Researcher: The binder covers a partly helical, partly looped surface of the light-independent protochlorophyllide reductase subunit B-like C-terminal domain-containing protein from a Gemmatimonadota bacterium.

The target sequence: MVTTGRDDAFTDDGQRTTEGAPAWSAAAQERLGRVPGFVRGMVKKIYADYARERGIAEITPAVMDTARAELGLEGM

The starting antibody Fv: VH: EVQLVESGGGVVQPGRSLRLSCAASGFTFKGSLMHWVRQAPGKGLEWVAVISDDSGYLYYADSVKGRFTISRDNSKSTLYLQMNNLRAEDTAVYYCARLNWSYDDDDGNTADIQFYWGQGTLVTVSS VL: QSVLTQPPSVSAAPGQKVTISCSGSSSNSDEDEVSWYQQLPGTAPKLLIYDNNKRPSGIPDRFSGSKSGTSATLGITGLQTGDEADYYCGTQDSSGTPPVFGGGTKLTVL

Predicted starting complex, target first:
Amino acid sequence: MVTTGRDDAFTDDGQRTTEGAPAWSAAAQERLGRVPGFVRGMVKKIYADYARERGIAEITPAVMDTARAELGLEGM
Amino acid sequence: EVQLVESGGGVVQPGRSLRLSCAASGFTFKGSLMHWVRQAPGKGLEWVAVISDDSGYLYYADSVKGRFTISRDNSKSTLYLQMNNLRAEDTAVYYCARLNWSYDDDDGNTADIQFYWGQGTLVTVSS
Amino acid sequence: QSVLTQPPSVSAAPGQKVTISCSGSSSNSDEDEVSWYQQLPGTAPKLLIYDNNKRPSGIPDRFSGSKSGTSATLGITGLQTGDEADYYCGTQDSSGTPPVFGGGTKLTVL
Repeated sequence: MVTTGRDDAFTDDGQRTTEGAPAWSAAAQERLGRVPGFVRGMVKKIYADYARERGIAEITPAVMDTARAELGLEGM
Repeated sequence: EVQLVESGGGVVQPGRSLRLSCAASGFTFKGSLMHWVRQAPGKGLEWVAVISDDSGYLYYADSVKGRFTISRDNSKSTLYLQMNNLRAEDTAVYYCARLNWSYDDDDGNTADIQFYWGQGTLVTVSS
Repeated sequence: QSVLTQPPSVSAAPGQKVTISCSGSSSNSDEDEVSWYQQLPGTAPKLLIYDNNKRPSGIPDRFSGSKSGTSATLGITGLQTGDEADYYCGTQDSSGTPPVFGGGTKLTVL
């Protein structure tokens, strides 16, 4: 268990003890943009948490494919 | 037809525990994000917890973290909420909800949202 | 902090039009997507509008939504007595958590 779940905004007030948010490739940002807007924040957090827990610095479409397969999430 | 039926609510004293269940039918339970949302009497809605299909992703509201545990049994199409160390502010109707979406087969761009709620089960925490 | 403010109540006669506002207090951005929910007496909420102005299947087009800056509006035309309900707005803040909700607006159809 880590404190990464407290970083729920783009402000950096809560990240002194945690790694920063992972980067998103341009292709991954485009793919994320296809998720319905009112759930996109939740989906973005799911992928960001996945990457942070595994030390992945950049979220790419391949990372997203792997995460979706491991987490069993439809629609993502 | 999609049905979500919550059970396990009741009146309990502060510090006690309850376990809520949500029986699901009429859709493929596996592959769905499942949610608990609560509504205090006369007040608005609050997302309580979210669980992914394989239980690999979990979310808890700060107000319940460490006290509540969401879980699911895909073989029984059932969602659970274990609520420990209950407080007066946990008094609410607890809804089980399924939020899912799909894309057009042609180009994968247009989504339709599938957001179903049960009828809720009342939890009252009172001395 | 995201705080969604709705009027506590609105009313109008059958056949008329009503609007319900939802405004952010300080941290909403024009990137946040707004959703609207109808809660009929004694029932669970139902999604009416998502992504500011989109209707799920089965929602009639007399329900509409719009957003300008940090303010959103639910519009209901051709009011029916069956529209008497509580209406909630919701918006996703930048945290990536599930939506936060407004306090709700009670619609009375006179």

Modeller: All structures and binding effects here are computed, not measured. Numbering is sequential along each chain, and residues without a VH or VL label are the target's. Initially, both chains surround Phe38, while VH also covers Met42, Ile46 and the tail from Leu71 onward. Each variant is compared with the parent, the best design so far.

Researcher: Is predicted binding preserved, improved or reduced with tyrosine in place of VH Asp54 and VL Gly96, isoleucine in place of VL Tyr50, and glutamine in place of VL Asp51?

Modeller: Preserved, so the parent stays. The pose shifts, and the tyrosines add packing on Ile46, Gly41 and Met42. But VL 50 leaves Phe38, and VL 51 trades backbone hydrogen bonds at Gly37 and Phe38 for bonding to Arg34. Gains and losses may cancel.

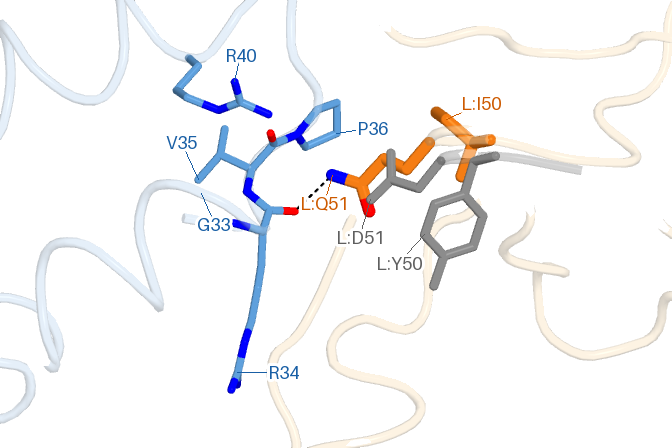
Glutamine in place of VL Asp51 and isoleucine in place of VL Tyr50 near Arg34 and Pro36, with old side chains gray, new ones orange and target residues blue. Here and below, any dashes link polar atoms that lie close in one sampled model; some don't hold up in repeat predictions, and the text doesn't count them.

Researcher: Does threonine in place of VH Trp101, with isoleucine, phenylalanine and aspartate in place of VL Glu33, Tyr50 and Gly96, compromise predicted binding?

Modeller: Yes, it does, and no reliable pose emerges. Threonine probably cannot match the tryptophan's reach across Pro36, Val39 and Met76, though the other substitutions may contribute.

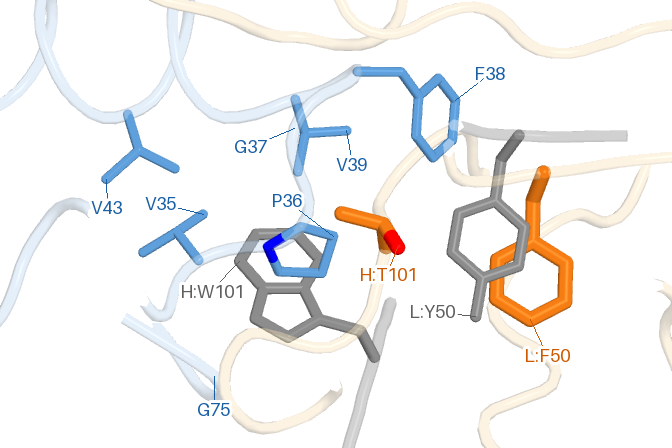
Threonine in place of VH Trp101 and phenylalanine in place of VL Tyr50, overlaid on the parent's pose near Pro36, Phe38 and Val39.

Researcher: Does phenylalanine in place of VH Tyr103, with aspartate in place of VL Thr97, retain, exceed or fall short of the parent's predicted binding?

Modeller: It retains it, without displacing the parent. The tyrosine meets Arg34 and hydrogen-bonds to Gly75, and the threonine touches Lys45. The variant's pose is too uncertain to show what replaces these contacts.

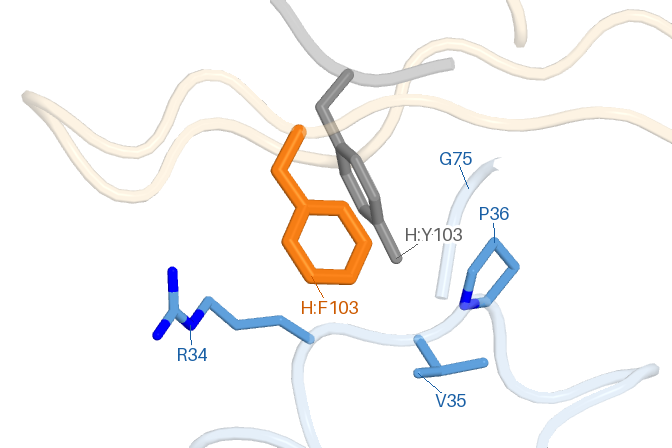
Phenylalanine in place of VH Tyr103 near Arg34 and Gly75.

Researcher: What is predicted for alanine, serine, lysine and serine in place of VH Ser52, Gly56, Tyr103 and Asn109?

Modeller: Binding is preserved, and the parent stays. The pose is again uncertain, but VH 103 appears not to need its ring against Arg34.

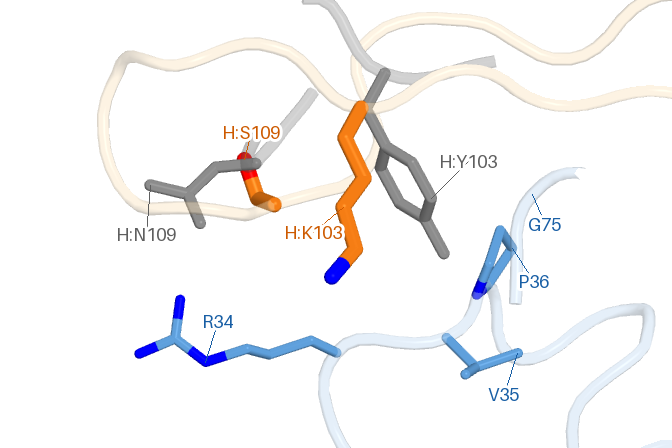
Lysine in place of VH Tyr103 and serine in place of VH Asn109 near Arg34 and Pro36.

Researcher: Is predicted binding compromised by leucine and phenylalanine in place of VH Asp54 and Tyr57, with asparagine and methionine in place of VL Ser94 and Gly96?

Modeller: No, it matches the parent, which remains. The VH replacements keep Leu71 and Ile46 covered, phenylalanine adds Asp49, and methionine lies against Gly41 and Lys45. This extra nonpolar contact brings no evident net gain.

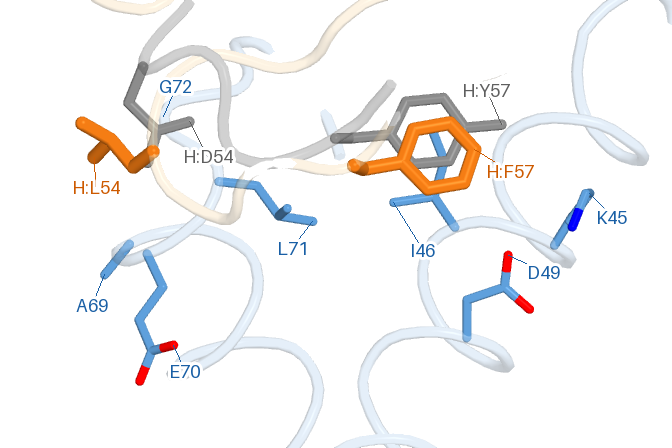
Phenylalanine in place of VH Tyr57 and leucine in place of VH Asp54 near Ile46, Asp49 and Leu71.

Researcher: How do asparagine, valine and proline in place of VH Asp54, Leu99 and Asp105, with tryptophan in place of VL Gln92, compare with the parent?

Modeller: They exceed its predicted binding and form the new parent. Where glutamine touched Gly41, tryptophan packs against hydrophobic Phe38 and Met42 and hydrogen-bonds to the Phe38 backbone. Asparagine, a donor unlike aspartate, bonds to the Glu70 backbone. Valine keeps Phe38 but loses Val39, and proline makes no lasting contact. No substitution can take sole credit.

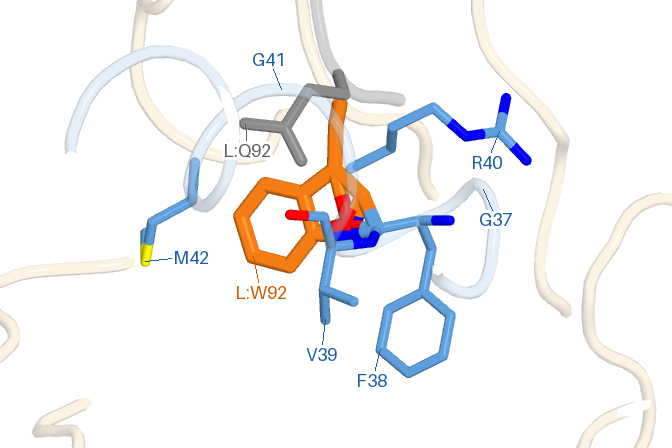
Tryptophan in place of VL Gln92 near Phe38, Gly41 and Met42.

Researcher: Is predicted binding preserved, improved or reduced with threonine and glutamate in place of VH Asn54 and Tyr57, and serine and leucine in place of VL Gly96 and Pro99?

Modeller: Reduced, with no dependable pose. In the parent, VH Tyr57 covers Ile46 and hydrogen-bonds to Asp49. Glutamate might repel that aspartate, and threonine might miss the Glu70 backbone.

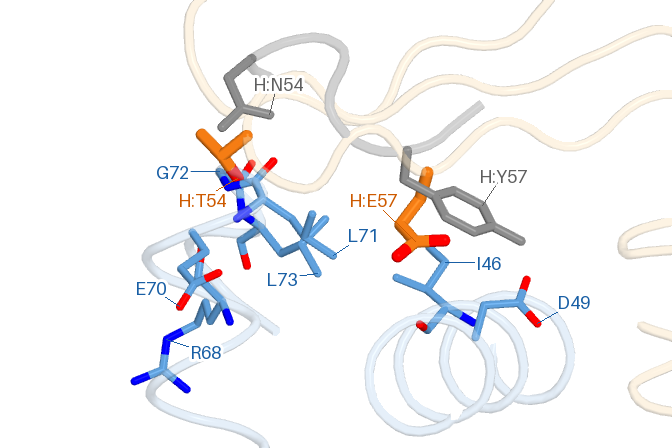
Glutamate in place of VH Tyr57 and threonine in place of VH Asn54, overlaid on the parent's pose near Ile46, Asp49 and Glu70.

Researcher: Does isoleucine in place of VH Tyr103 compromise predicted binding?

Modeller: No, it improves it, and this becomes the parent. The tyrosine rested on Arg34, whereas isoleucine has no steady contact. Elsewhere, VH Leu33 gains Ile46 and VH Val99 gains Val39, while VL loses a salt bridge to Arg40 and a hydrogen bond to Gly37. The benefit may be indirect, through better hydrophobic seating.

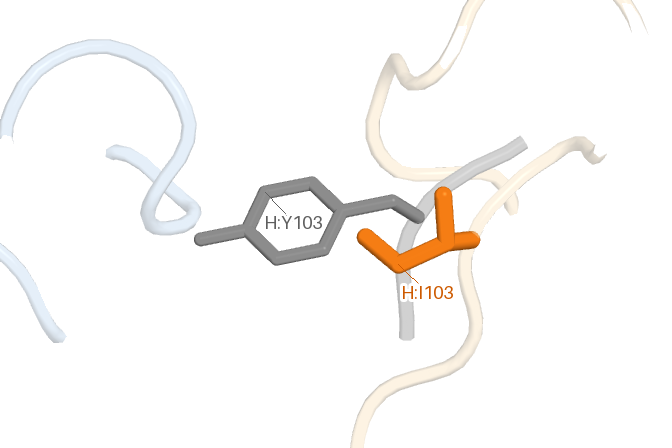
Isoleucine in place of VH Tyr103, with no target residue close enough to draw.

Researcher: Does asparagine in place of VH Thr110, with isoleucine in place of VL Pro99, retain, exceed or fall short of the parent's predicted binding?

Modeller: It falls short. The threonine's packing on Pro36 and the proline's light touch on Met42 both disappear. The pose shifts, also parting VH Val50 from Met42 and VL Leu47 from Phe38, so lost nonpolar contact is a plausible cause.

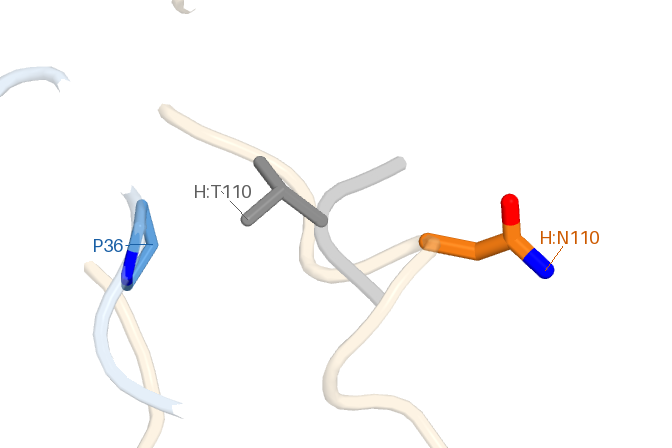
Asparagine in place of VH Thr110 near Pro36.

Researcher: What happens to predicted binding with tyrosine in place of VL Trp92?

Modeller: It is greatly reduced. Tyrosine packs on Phe38, Gly41 and Met42, and the Arg40 salt bridge returns, but the hydrogen bond to the Phe38 backbone is gone. The site seems to favor the indole's size and its NH donor.

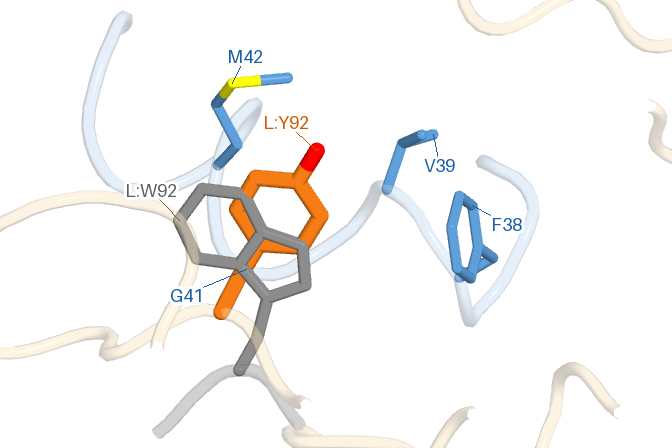
Tyrosine in place of VL Trp92 near Phe38, Gly41 and Met42.

Researcher: Does lysine in place of VH Leu58, with tyrosine in place of VL Gly96, compromise predicted binding?

Modeller: No, it is an improvement and the new parent. Glycine only grazed Lys45, while the ring lies against Ala21, Lys44, Lys45 and Ala48, whose methyl groups and aliphatic stems suit it. VH 58 has no steady contact either way, so tyrosine is the likelier contributor. It gave no net gain earlier, alongside other substitutions and in a different pose.

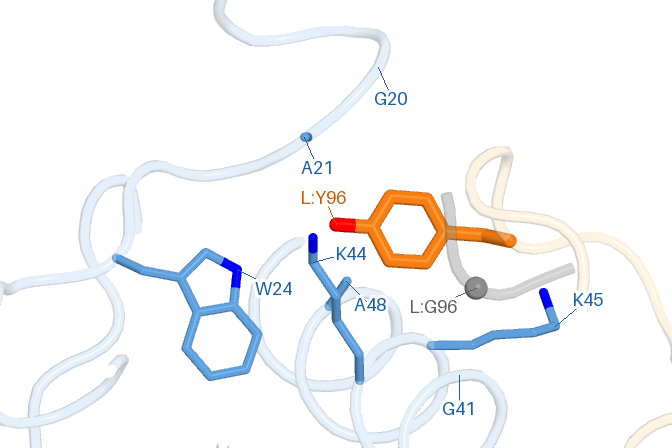
Tyrosine in place of VL Gly96 near Ala21, Lys44, Lys45 and Ala48.

Researcher: How do arginine, phenylalanine and serine in place of VH Lys30, Gly108 and Thr110, with arginine in place of VL Asp30, compare with the parent?

Modeller: They fall far short of its predicted binding. VH Arg30 packs on Glu74 and phenylalanine reaches Arg34, but serine loses Pro36 and VL Tyr96 loses Ala21. VL 30 stays clear of the target. The contacts only partly explain so large a drop.

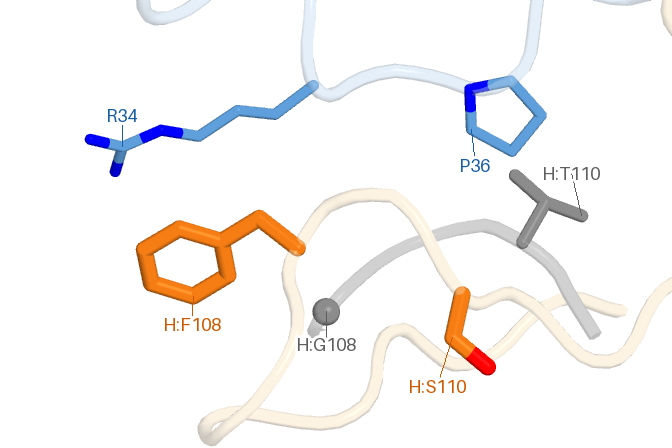
Phenylalanine in place of VH Gly108 and serine in place of VH Thr110 near Arg34 and Pro36.

Researcher: Is predicted binding preserved, improved or reduced with tyrosine in place of VH Trp101?

Modeller: Reduced. Tyrosine keeps Pro36 and hydrogen-bonds to the Gly75 backbone, but gives up Val39 and Met76, and VL Tyr96 loses Ala21. Broad hydrophobic coverage apparently matters more here than that bond.

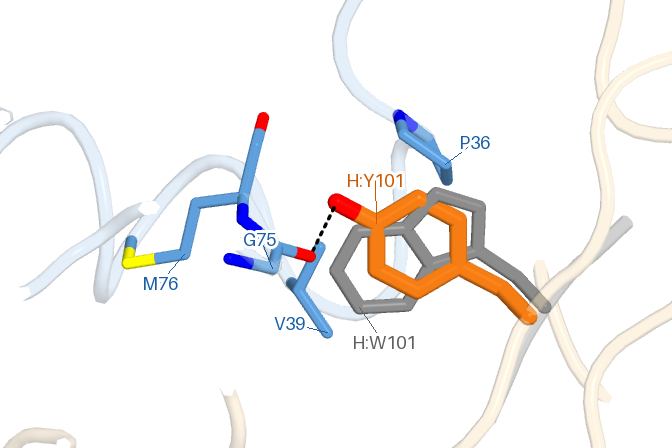
Tyrosine in place of VH Trp101 near Pro36, Val39, Gly75 and Met76.

Researcher: Is predicted binding compromised by serine and valine in place of VH Gly56 and Phe115, with proline and valine in place of VL Glu31 and Pro99?

Modeller: Yes, severely. VH Val115 still touches Phe38, but VL 99 leaves Met42 and the pose shifts. VH 52 to 54 lose their backbone hydrogen bonds to Leu71 and Gly72, which probably outweighs new contacts from VH Leu33 and Tyr57.

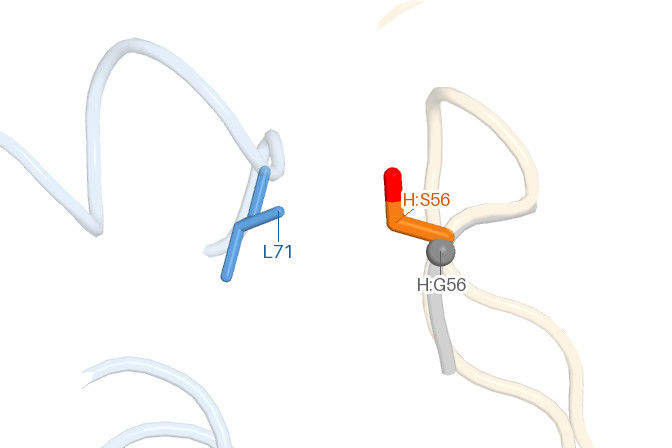
Serine in place of VH Gly56 near Leu71.

Researcher: Do glutamine, lysine and proline in place of VH Ser52, Tyr59 and Phe115, with alanine in place of VL Ser35, retain, exceed or fall short of the parent's predicted binding?

Modeller: They fall far short, and the pose is unresolved. In the parent, these positions bond to the Leu71 backbone and pack on Lys45 and Phe38. Glutamine may crowd the tail, lysine may repel Lys45, and proline may distort the loop.

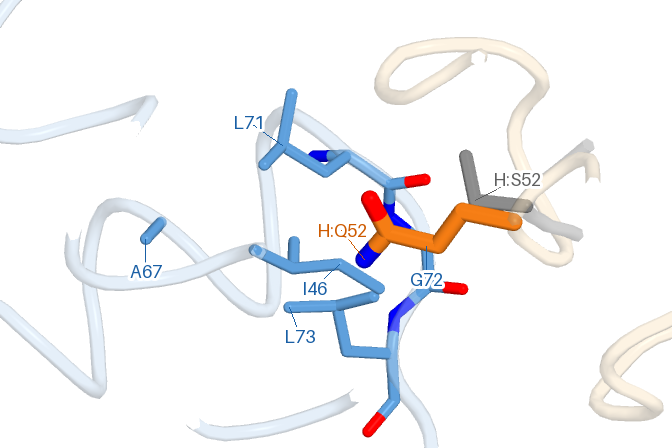
Glutamine in place of VH Ser52, overlaid on the parent's pose near Leu71 and Gly72.

Researcher: Which design is best overall?

Modeller: The one carrying VH Asn54, Lys58, Val99, Ile103 and Pro105 with VL Trp92 and Tyr96. Its predicted binding is far better than the start's, with moderate confidence in the interface.

Its sequence: VH: EVQLVESGGGVVQPGRSLRLSCAASGFTFKGSLMHWVRQAPGKGLEWVAVISDNSGYKYYADSVKGRFTISRDNSKSTLYLQMNNLRAEDTAVYYCARVNWSIDPDDGNTADIQFYWGQGTLVTVSS VL: QSVLTQPPSVSAAPGQKVTISCSGSSSNSDEDEVSWYQQLPGTAPKLLIYDNNKRPSGIPDRFSGSKSGTSATLGITGLQTGDEADYYCGTWDSSYTPPVFGGGTKLTVL

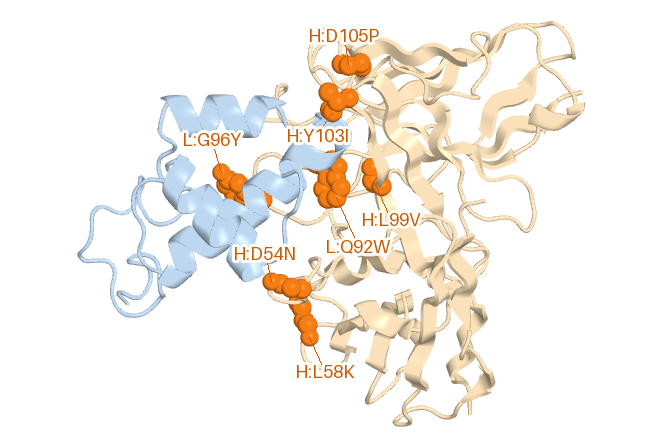
The final complex, with the target pale blue, the binder pale orange and side chains that differ from the start as orange spheres.

Researcher: What does this target want from a binder?

Modeller: The predictions favor hydrophobic enclosure of Pro36, Phe38, Val39 and Met42. The clearest needs are tryptophans at VL 92 and VH 101, where even tyrosine does worse, and isoleucine over tyrosine at VH 103. Evidence from combined substitutions supports tyrosine at VL 96 against the helix, VH Tyr57 over Ile46 and Asp49, and compact polar VH Ser52 and Asn54 bonding to the tail's backbone. It also suggests keeping VH Thr110, VH Phe115 and VL Pro99 for packing. Avoid placing like charges beside Asp49 or Lys45, or trading central packing for peripheral contacts with Arg34 and Arg40.